# Comparing minibinder variants against a DUF2163 domain-containing protein

The target was a DUF2163 domain-containing protein.

Target sequence: MIDDLLKAGAIARIARVGYAPFEGDDPIEITFANGAVFNIDIGFEGATDIVVREGTLLEAAYGHLRVEEPAAFAAIERNWSSEDIDLPWLVGGQLTNPRRLAMTNPYRVDVGYVFEVNGRQFALFGEADFITANELGDEENEALRVEIGAPYSAA

Starting binder: SSSRTIRPGEGRLVVSKLNDDGIITEARTYPPDDPDFSYDELQRDAPNYILLQRDPELGRWAVVDIRVN

Folding the sequences together gives this model.
């Protein structure tokens, strides 16, 4: 839930996570200074929008296997990895002022969000099972053809 | 040992191959119903593997098959 991200305070870490050498699936964890952790993943197969869930990706996506298929869970946990995303300007900042991001090709679909963090724009969105986490306005991000939409209103 | 079958038209597959020490050395994701994926080839060629299929409604993974020593 994006609303919970907005309440989580200062960012401590952002990383890509999965079991190595897992390729083509790029979930993200955001860890906050208060110890809260959220995972960000693509929702449905063929979907372009992101889904935000509370907790680590390991627990949210694989935790049920601890009982159901313990040999599989043990192998996944043993091979678990994370790699910091090189956006040091996010650390100590808070996600604020969310706006929807959308793409049109051929129909307009929501793909994620842009936030204001420490006076800069942080974009978090999906395309074809890949999640982009980067500063909006980077020349590379303009090639992704994303549009800033309406402000997101938290409930 | 095999525990489930692949569910056509549902979530994507992840094949993870392991060495004898249980370290995943190779992994590949296939879209649903990808003709490049062959379960028979996996069973013939890989002595150790984990085959997962995503449950897109729950955002979690089901074990289709696992072979580990």
């Amino acid at each position: 839930m994006i609303d919970d991200l907005l309440k989580a305070g200062a960012i401590a870490r952002i990383a890509r996570v999965g079991y190595a050498p897992f390729e083509g699936d790029d979930p993200i964890e955001i860890t906050f200074a208060n110890g809260a952790v959220f995972n960000i993943d693509i929702g449905f197969e063929g979907a372009t929008d992101i889904v935000v869930r509370e907790g680590t990706l390991l627990e949210a996506a694989y935790g049920h296997l601890r009982v159901e298929e313990p040999a599989a869970f043990a192998a996944i946990e043993r091979n678990w990895s994370s790699e910091d995303i090189d956006l040091p300007w996010l650390v100590g900042g808070q996600l604020t002022n969310p706006r929807r991001l959308a793409m049109t090709n051929p129909y307009r679909v929501d793909v994620g969000y842009v936030f204001e963090v420490n006076g800069r724009q942080f974009a978090l969105f999906g395309e074809a099972d890949f999640i982009t986490a980067n500063e909006l306005g980077d020349e590379e991000n303009e090639a992704l053809r994303v549009e800033i939409g309406a402000p997101y209103s938290a409930a | 040992s095999s525990s489930r079958t692949i569910r056509p038209g549902e979530g994507r597959l992840v094949v993870s191959k392991l060495n004898d020490d249980g370290i995943i050395t190779e992994a590949r994701t296939y879209p649903p119903d990808d003709p490049d994926f062959s379960y028979d080839e996996l069973q013939r060629d890989a002595p150790n593997y984990i085959l997962l299929q995503r449950d897109p409604e729950l955002g979690r993974w089901a074990v289709v098959d696992i072979r580990v020593n």

All structures and outcomes here came from computational predictions, not from measurements.

## Variant 1: A62D/V68L

Binder Ala62, on strand 4, had no stable contact, and loop residue Val68 grazed target Ala71. With A62D/V68L adopted, the target was predicted to be held far more tightly, making this the incumbent, the design to beat.

Leu68 settled against Ala71, while Asp62 only brushed target His64. Leucine's longer reach probably buried more nonpolar surface, though neither mutation was tested alone.

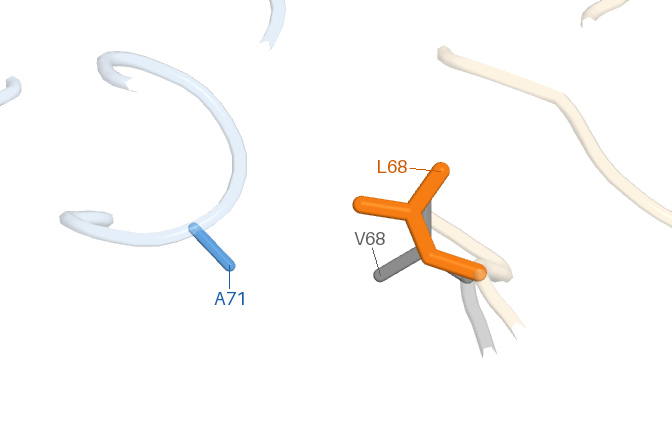
V68L beside target Ala71, with the old side chain gray, the new one orange and target residues blue. In every panel, a dashed line is a polar contact in that particular model; the text goes by what most predictions agree on, which may be fewer bonds.

## Variant 2: L58T/I66M

Binder loop residue Leu58 skimmed target Arg53, and Ile66 on strand 4 lay against target Ala71 and Ala72. Engineered into the incumbent, L58T/I66M tightened predicted binding and was kept.

Thr58 grazed target Phe44 and Arg53, and Met66 retained only Ala72. Binder Arg12 lost its salt bridge to target Asp25 and some contacts with Glu45. These changes did not explain the gain.

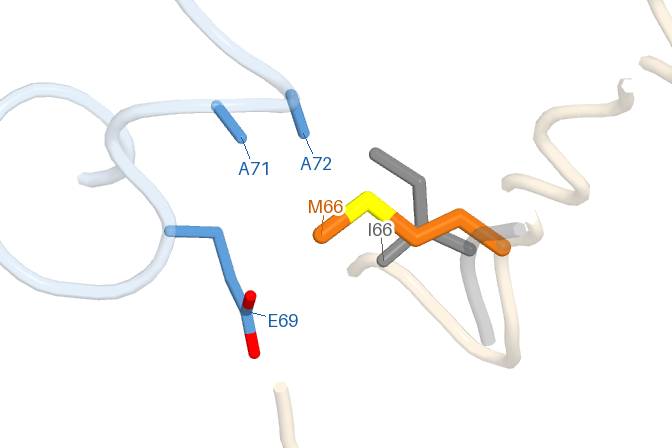
I66M with target Glu69, Ala71 and Ala72.

## Variant 3: L18G/W61Y

Binder Leu18, on strand 1, brushed target Ala75 and Asn79. Trp61, on strand 4, made backbone hydrogen bonds to target Ala61 and His64, and both leaned on and hydrogen-bonded to target Tyr62. With L18G/W61Y made, the binder was predicted to bind worse, so the incumbent stayed.

Tyr61 kept the backbone bonds and packing but lost the bond to Tyr62, while binder Asp21 and Ile23 let go of target Arg78. Either the smaller ring or a strand loosened by glycine could have been responsible.

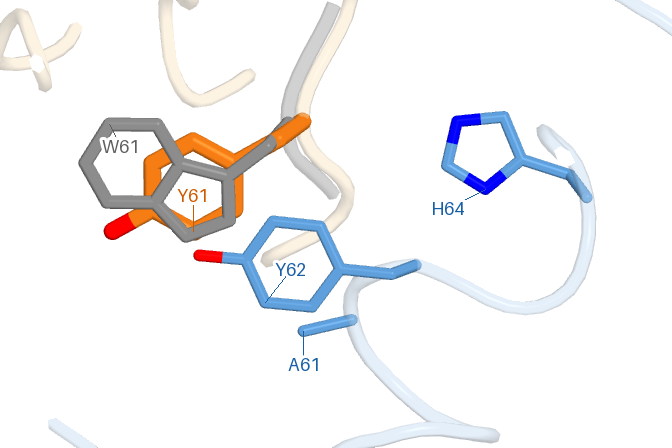
W61Y with target Ala61, Tyr62 and His64.

## Variant 4: D21Y/E57V

In the binder's loops, the Asp21 backbone hydrogen-bonded to target Arg78, and Glu57 grazed target Phe44. Under D21Y/E57V, the target was expected to be held about equally tightly, and the pair was set aside.

Tyr21 only skimmed Arg78, and Val57 had no lasting contact. A new bond from the binder's Thr58 backbone to target Arg53 may have offset the loss.

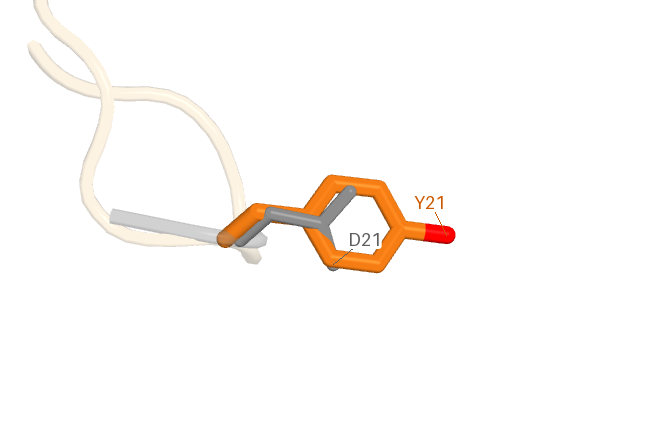
D21Y, with no target residue near enough to draw.

## Variant 5: V14Q/S16L

Binder Val14 and Ser16, on strand 1, both rested against target Tyr19, with the serine also hydrogen-bonding to it. Introducing V14Q/S16L strengthened modelled binding and gave a new incumbent.

Gln14 hydrogen-bonded to target Tyr19 and Tyr62, and Leu16 nestled against target Tyr19 and Ile76. Nearby packing rearranged, with binder Leu52 trading Tyr19 for Tyr62 and binder Ala27 reaching Tyr19. Fuller coverage of this largely hydrophobic patch plausibly helped, though the credit belonged to the pair.

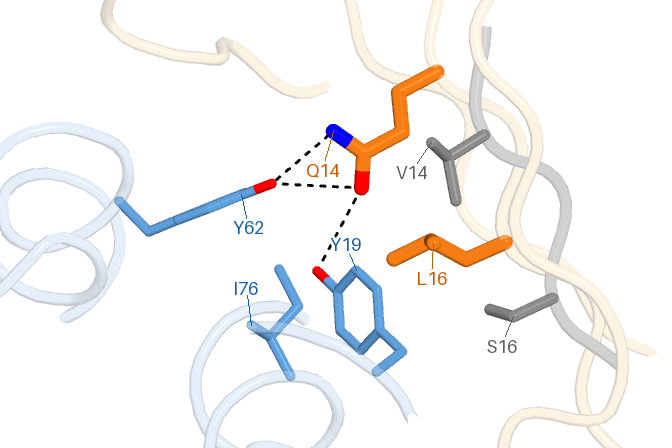
V14Q/S16L with target Tyr19, Tyr62 and Ile76.

## Variant 6: L16Y/I24Y

Binder Leu16 contacted target Tyr19 and Ile76. Loop residue Ile24 lay against target Tyr19 and Asn79, bonding to the latter through its backbone. With L16Y/I24Y, the binder was predicted to bind far worse, and both mutations were dropped.

Tyr16 kept only Tyr19, and Tyr24 moved to target Ala75. Binder positions 21, 22 and 24 lost their backbone bonds to target Arg78 and Asn79, and binder Gln14 lost its bond to Tyr19. Two bulky rings probably crowded the site and displaced the loop.

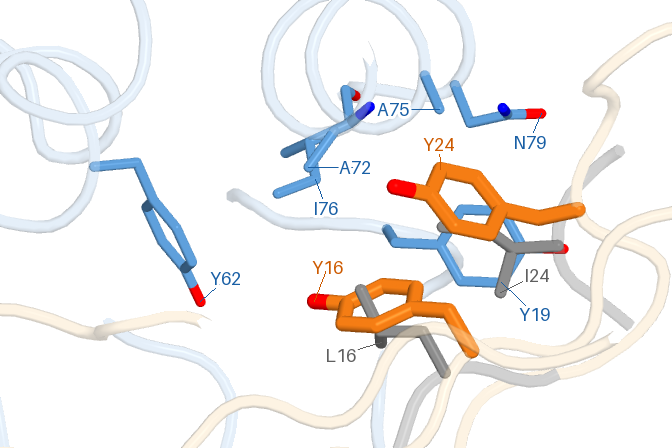
L16Y/I24Y with target Tyr19, Ala75, Ile76 and Asn79.

## Variant 7: R4H/I50V

Binder loop residue Arg4 had no consistent partner, while Ile50 on strand 3 sat against target Ala72. With R4H/I50V in place, the computed hold on the target was about the same, and the incumbent remained.

His4 brushed target Glu69, and the shorter Val50 scarcely reached Ala72, suggesting that this packing contributed little.

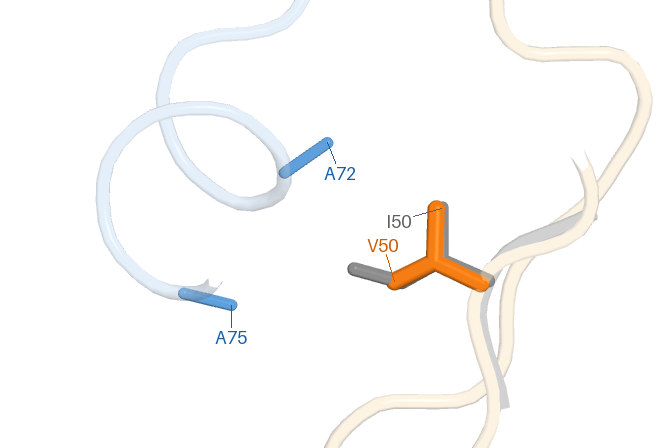
I50V with target Ala72 and Ala75.

## Variant 8: L18M/R54M

Binder Leu18 grazed target Ala75. Arg54, on strand 3, had several target partners: a salt bridge with Asp41, hydrogen bonds to the Ile42 and Gly43 backbones, and packing with Phe44. Built into the incumbent, L18M/R54M roughly preserved predicted binding and was not retained.

Met18 still grazed Ala75, and Met54 kept only Phe44. Arginine's polar bonds may have been offset by the cost of shedding water and by repulsion from nearby target Arg53. New contacts from binder Pro56 and Gly59 could also have compensated.

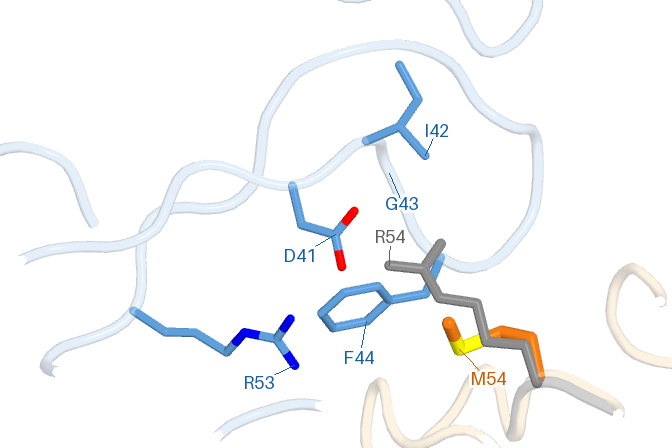
R54M with target Asp41, Ile42, Gly43, Phe44 and Arg53.

## Variant 9: T29F/M66P

Binder Thr29, on strand 2, made no stable contact, and Met66 leaned on target Ala72. Once T29F/M66P was made, the binder was expected to bind worse, so the incumbent stood.

Phe29 merely brushed target Tyr19, Pro66 lost contact, and binder Leu68 came off target Ala71. Proline lacks an amide hydrogen and restricts the backbone, so it likely distorted the end of strand 4, although T29F could have contributed.

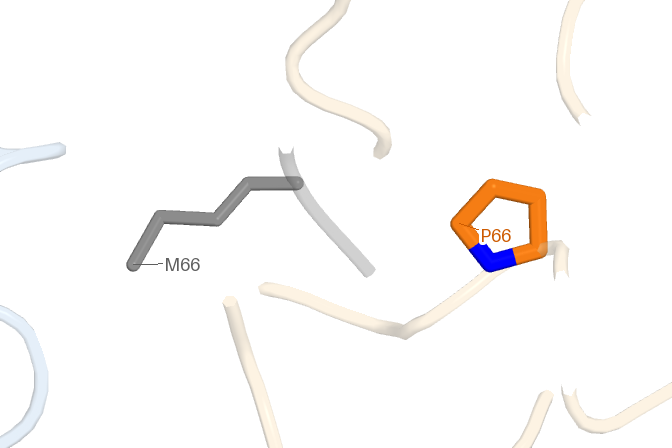
M66P, with the old binder overlaid on the new pose and no target residue close enough to show.

## Variant 10: I24M/I50L

Binder Ile24 touched target Tyr19 and Asn79, and Ile50 touched target Ala72. With I24M/I50L, the target was predicted to be held about as tightly, and neither mutation was carried forward.

Met24 reproduced isoleucine's contacts, including the backbone bond, probably because a flexible chain could fit the same space. Leu50 added target Ile76, but binder Leu16 lost it, and binder Gln14 lost its bond to Tyr19.

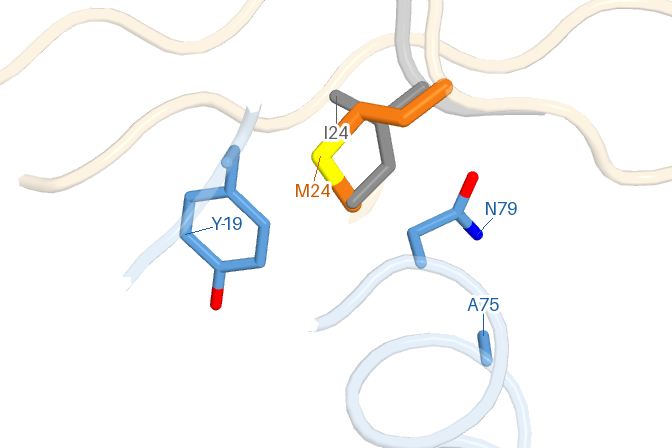
I24M with target Tyr19, Ala75 and Asn79.

## Variant 11: D62H/M66R

Binder Asp62 hydrogen-bonded to target His64 near the like-charged target Glu68, while Met66 rested on target Ala72. Adding D62H/M66R left modelled binding essentially unchanged, and the incumbent was kept.

His62 hydrogen-bonded to Glu68, and Arg66 formed a salt bridge with target Glu69. Both suited this acidic stretch, but apparently only made up for the contacts they replaced.

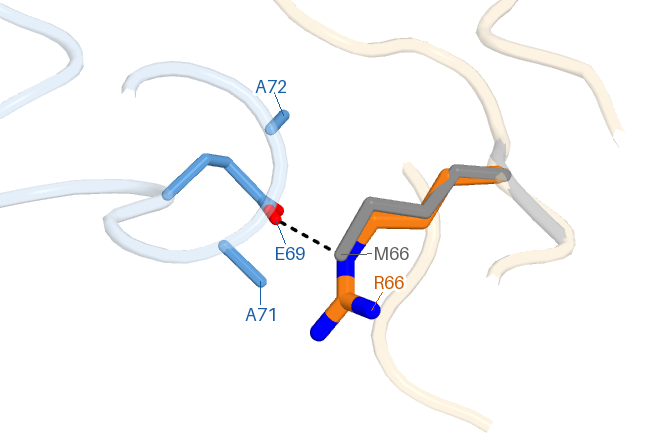
M66R with target Glu69, Ala71 and Ala72.

## Variant 12: R12Y/G22Y

In the binder's loops, Arg12 lay against target Asp129 in a salt bridge, and the Gly22 backbone bonded to target Asn79. Carrying R12Y/G22Y, the binder was predicted to bind far worse, and the pair was rejected.

The pose shifted. Tyr12 met target Ile42 and Asp129 without the charge pairing, Tyr22 found no steady partner, and binder Asp21 and Ile24 lost their backbone bonds to the target. Glycine may have allowed a loop shape that tyrosine could not, but the missing salt bridge was also a possible cause.

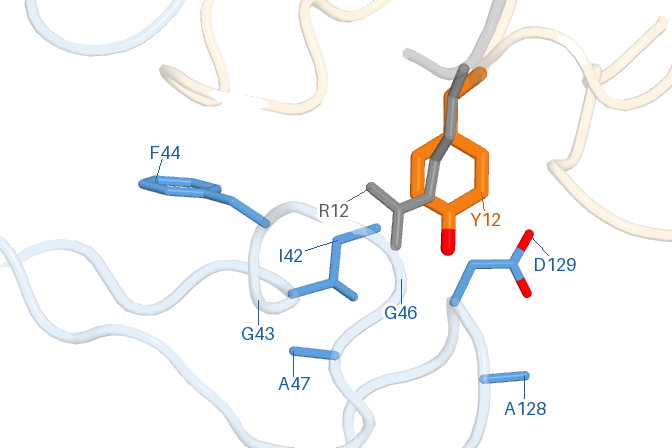
R12Y with target Ile42, Phe44 and Asp129.

## Variant 13: S1R/M66V

The binder's N-terminal Ser1 hydrogen-bonded to target Glu69, and Met66 contacted target Ala72. Under S1R/M66V, the predicted grip on the target was similar, leaving the incumbent in place.

Arg1 skimmed target Glu68 and Glu69, while Val66 skimmed Glu69 and Ala72. Neither the serine's bond nor the methionine's packing seemed essential.

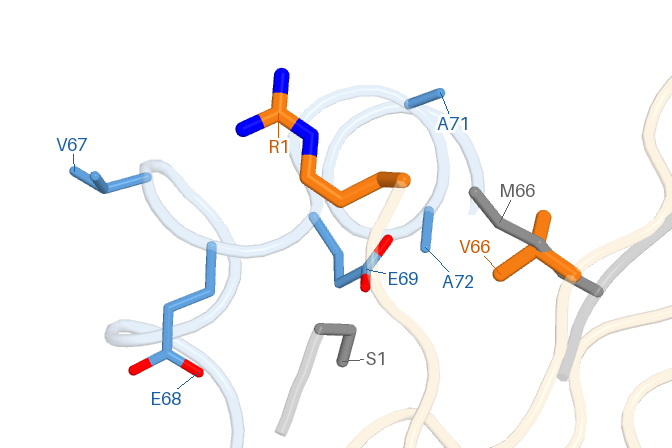
S1R/M66V with target Glu68, Glu69, Ala71 and Ala72.

## Variant 14: L18P/V63L

Binder Leu18 lightly touched target Ala75, and Val63 on strand 4 sat against target Leu65 and Glu69. Engineered into the incumbent, L18P/V63L roughly maintained computed binding and was not adopted.

Pro18 had no stable contact, and Leu63 exchanged Leu65 for target Ala72, which binder Ile50 lost. Binder Met66 took over target Ala71 from Leu68. Packing appeared to be redistributed with no net benefit.

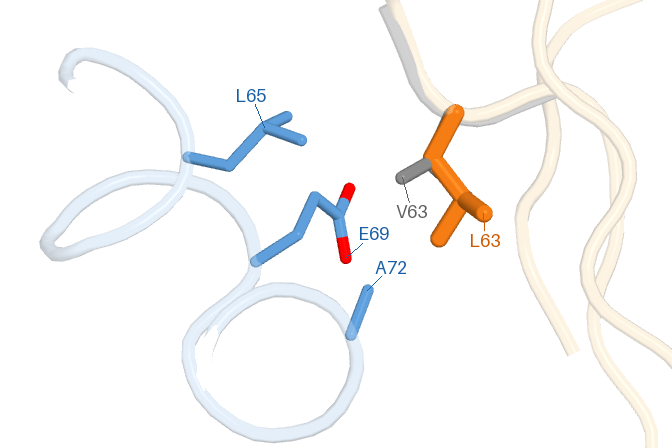
V63L with target Leu65, Glu69 and Ala72.

## Variant 15: S1M/P32A

Binder Ser1 bonded to target Glu69, while loop residue Pro32 had no regular partner. With S1M/P32A made, the binder was expected to bind about equally well, so the incumbent continued.

Met1 bonded to Glu69 through its backbone, which probably made the side chain unimportant. Ala32 only grazed target Glu45.

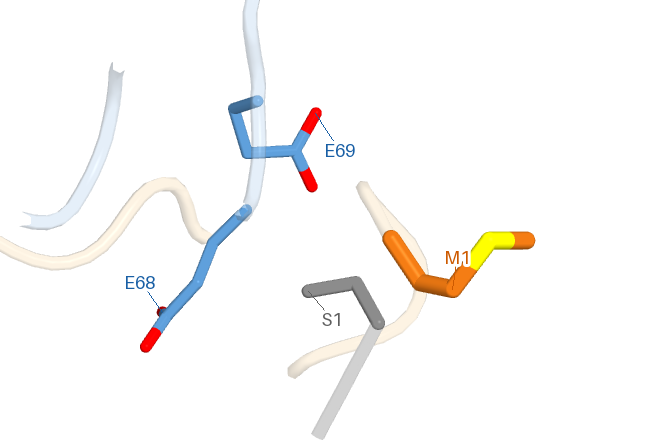
S1M with target Glu68 and Glu69.

## Variant 16: E10L/R54Q

Binder loop residue Glu10 had no stable contact, whereas Arg54 engaged target Asp41 through Phe44. Given E10L/R54Q, the target was predicted to be held about as firmly, and the incumbent stayed.

Leu10 remained unengaged. Gln54 kept only the Phe44 packing, and the binder's Thr58 backbone gained a bond to target Arg53. As with methionine, the result suggested that arginine's polar network brought little net benefit.

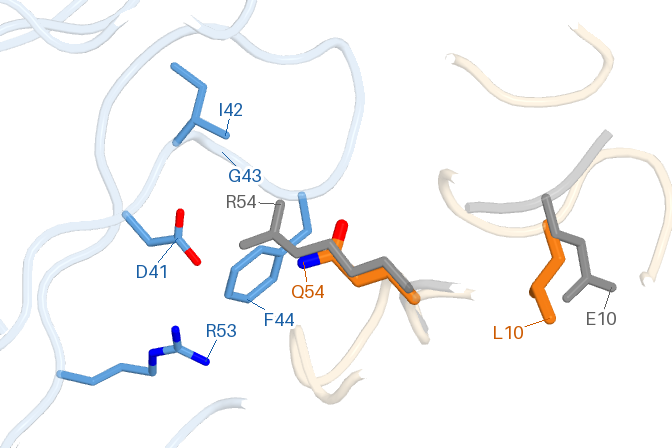
E10L/R54Q with target Asp41, Ile42, Gly43, Phe44 and Arg53.

## Variant 17: Q14L/D45N

Binder Gln14 hydrogen-bonded to target Tyr19 and Tyr62, and Asp45 in the binder's helix had no lasting contact. Introducing Q14L/D45N left predicted binding about level, and the pair was not kept.

Leu14 lay against Tyr62, and Asn45 stayed uninvolved. Nonpolar contact with the ring apparently substituted for glutamine's hydrogen bonds.

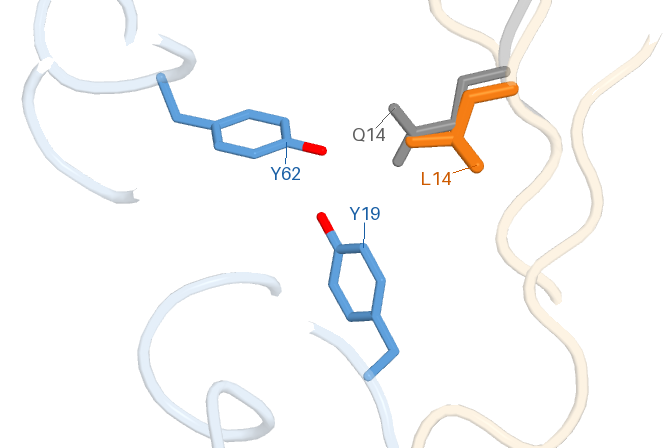
Q14L with target Tyr19 and Tyr62.

## The final design: V14Q/S16L/L58T/A62D/I66M/V68L

Variant 5, which inherited the mutations of variants 1 and 2, was the overall best. It was predicted to bind far better than the start, with a confidently modelled interface.

Final sequence: SSSRTIRPGEGRLQVLKLNDDGIITEARTYPPDDPDFSYDELQRDAPNYILLQRDPETGRWDVVDMRLN

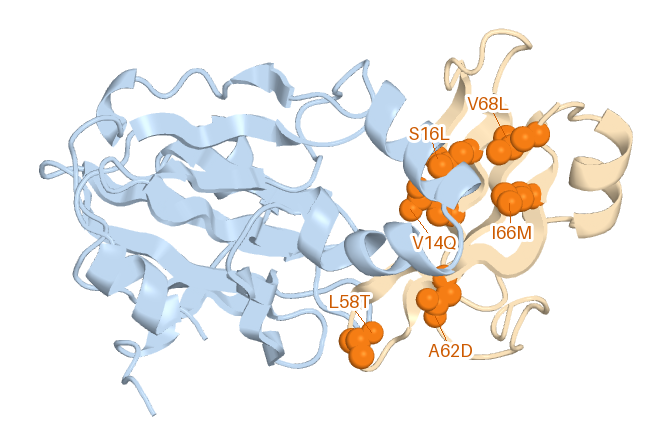
The final complex, with the target pale blue, the binder pale orange and side chains that differ from the start as orange spheres.

## What this target wants from a binder

The predictions favored medium-sized side chains over target Tyr19, Tyr62 and Ile76: leucine at binder position 16, glutamine or leucine at 14, and isoleucine or methionine at 24. The adjoining binder loop, including Gly22, held target Arg78 and Asn79 through its backbone, and both of the largest predicted losses broke those bonds. Binder Arg12, paired with target Asp129, also looked worth keeping, though it was only changed alongside Gly22.

Along target Ala61 to Ala72, the models favored binder Trp61 with its backbone bonds, valine or leucine at 63, and Leu68, which arrived with Asp62. Binder position 66 accepted methionine, arginine or valine, and position 54 accepted arginine, methionine or glutamine, all of which reached target Phe44. Variants that gained or lost a salt bridge at these two positions made little predicted difference.

The changes to avoid, each seen only within a pair, were tyrosines at binder positions 16 and 24 or at 12 and 22, tyrosine at 61 with glycine at 18, and proline at 66 with phenylalanine at 29. Overall, the predictions favored side chains that covered the target's nonpolar patches while leaving the binder's backbone hydrogen bonds intact.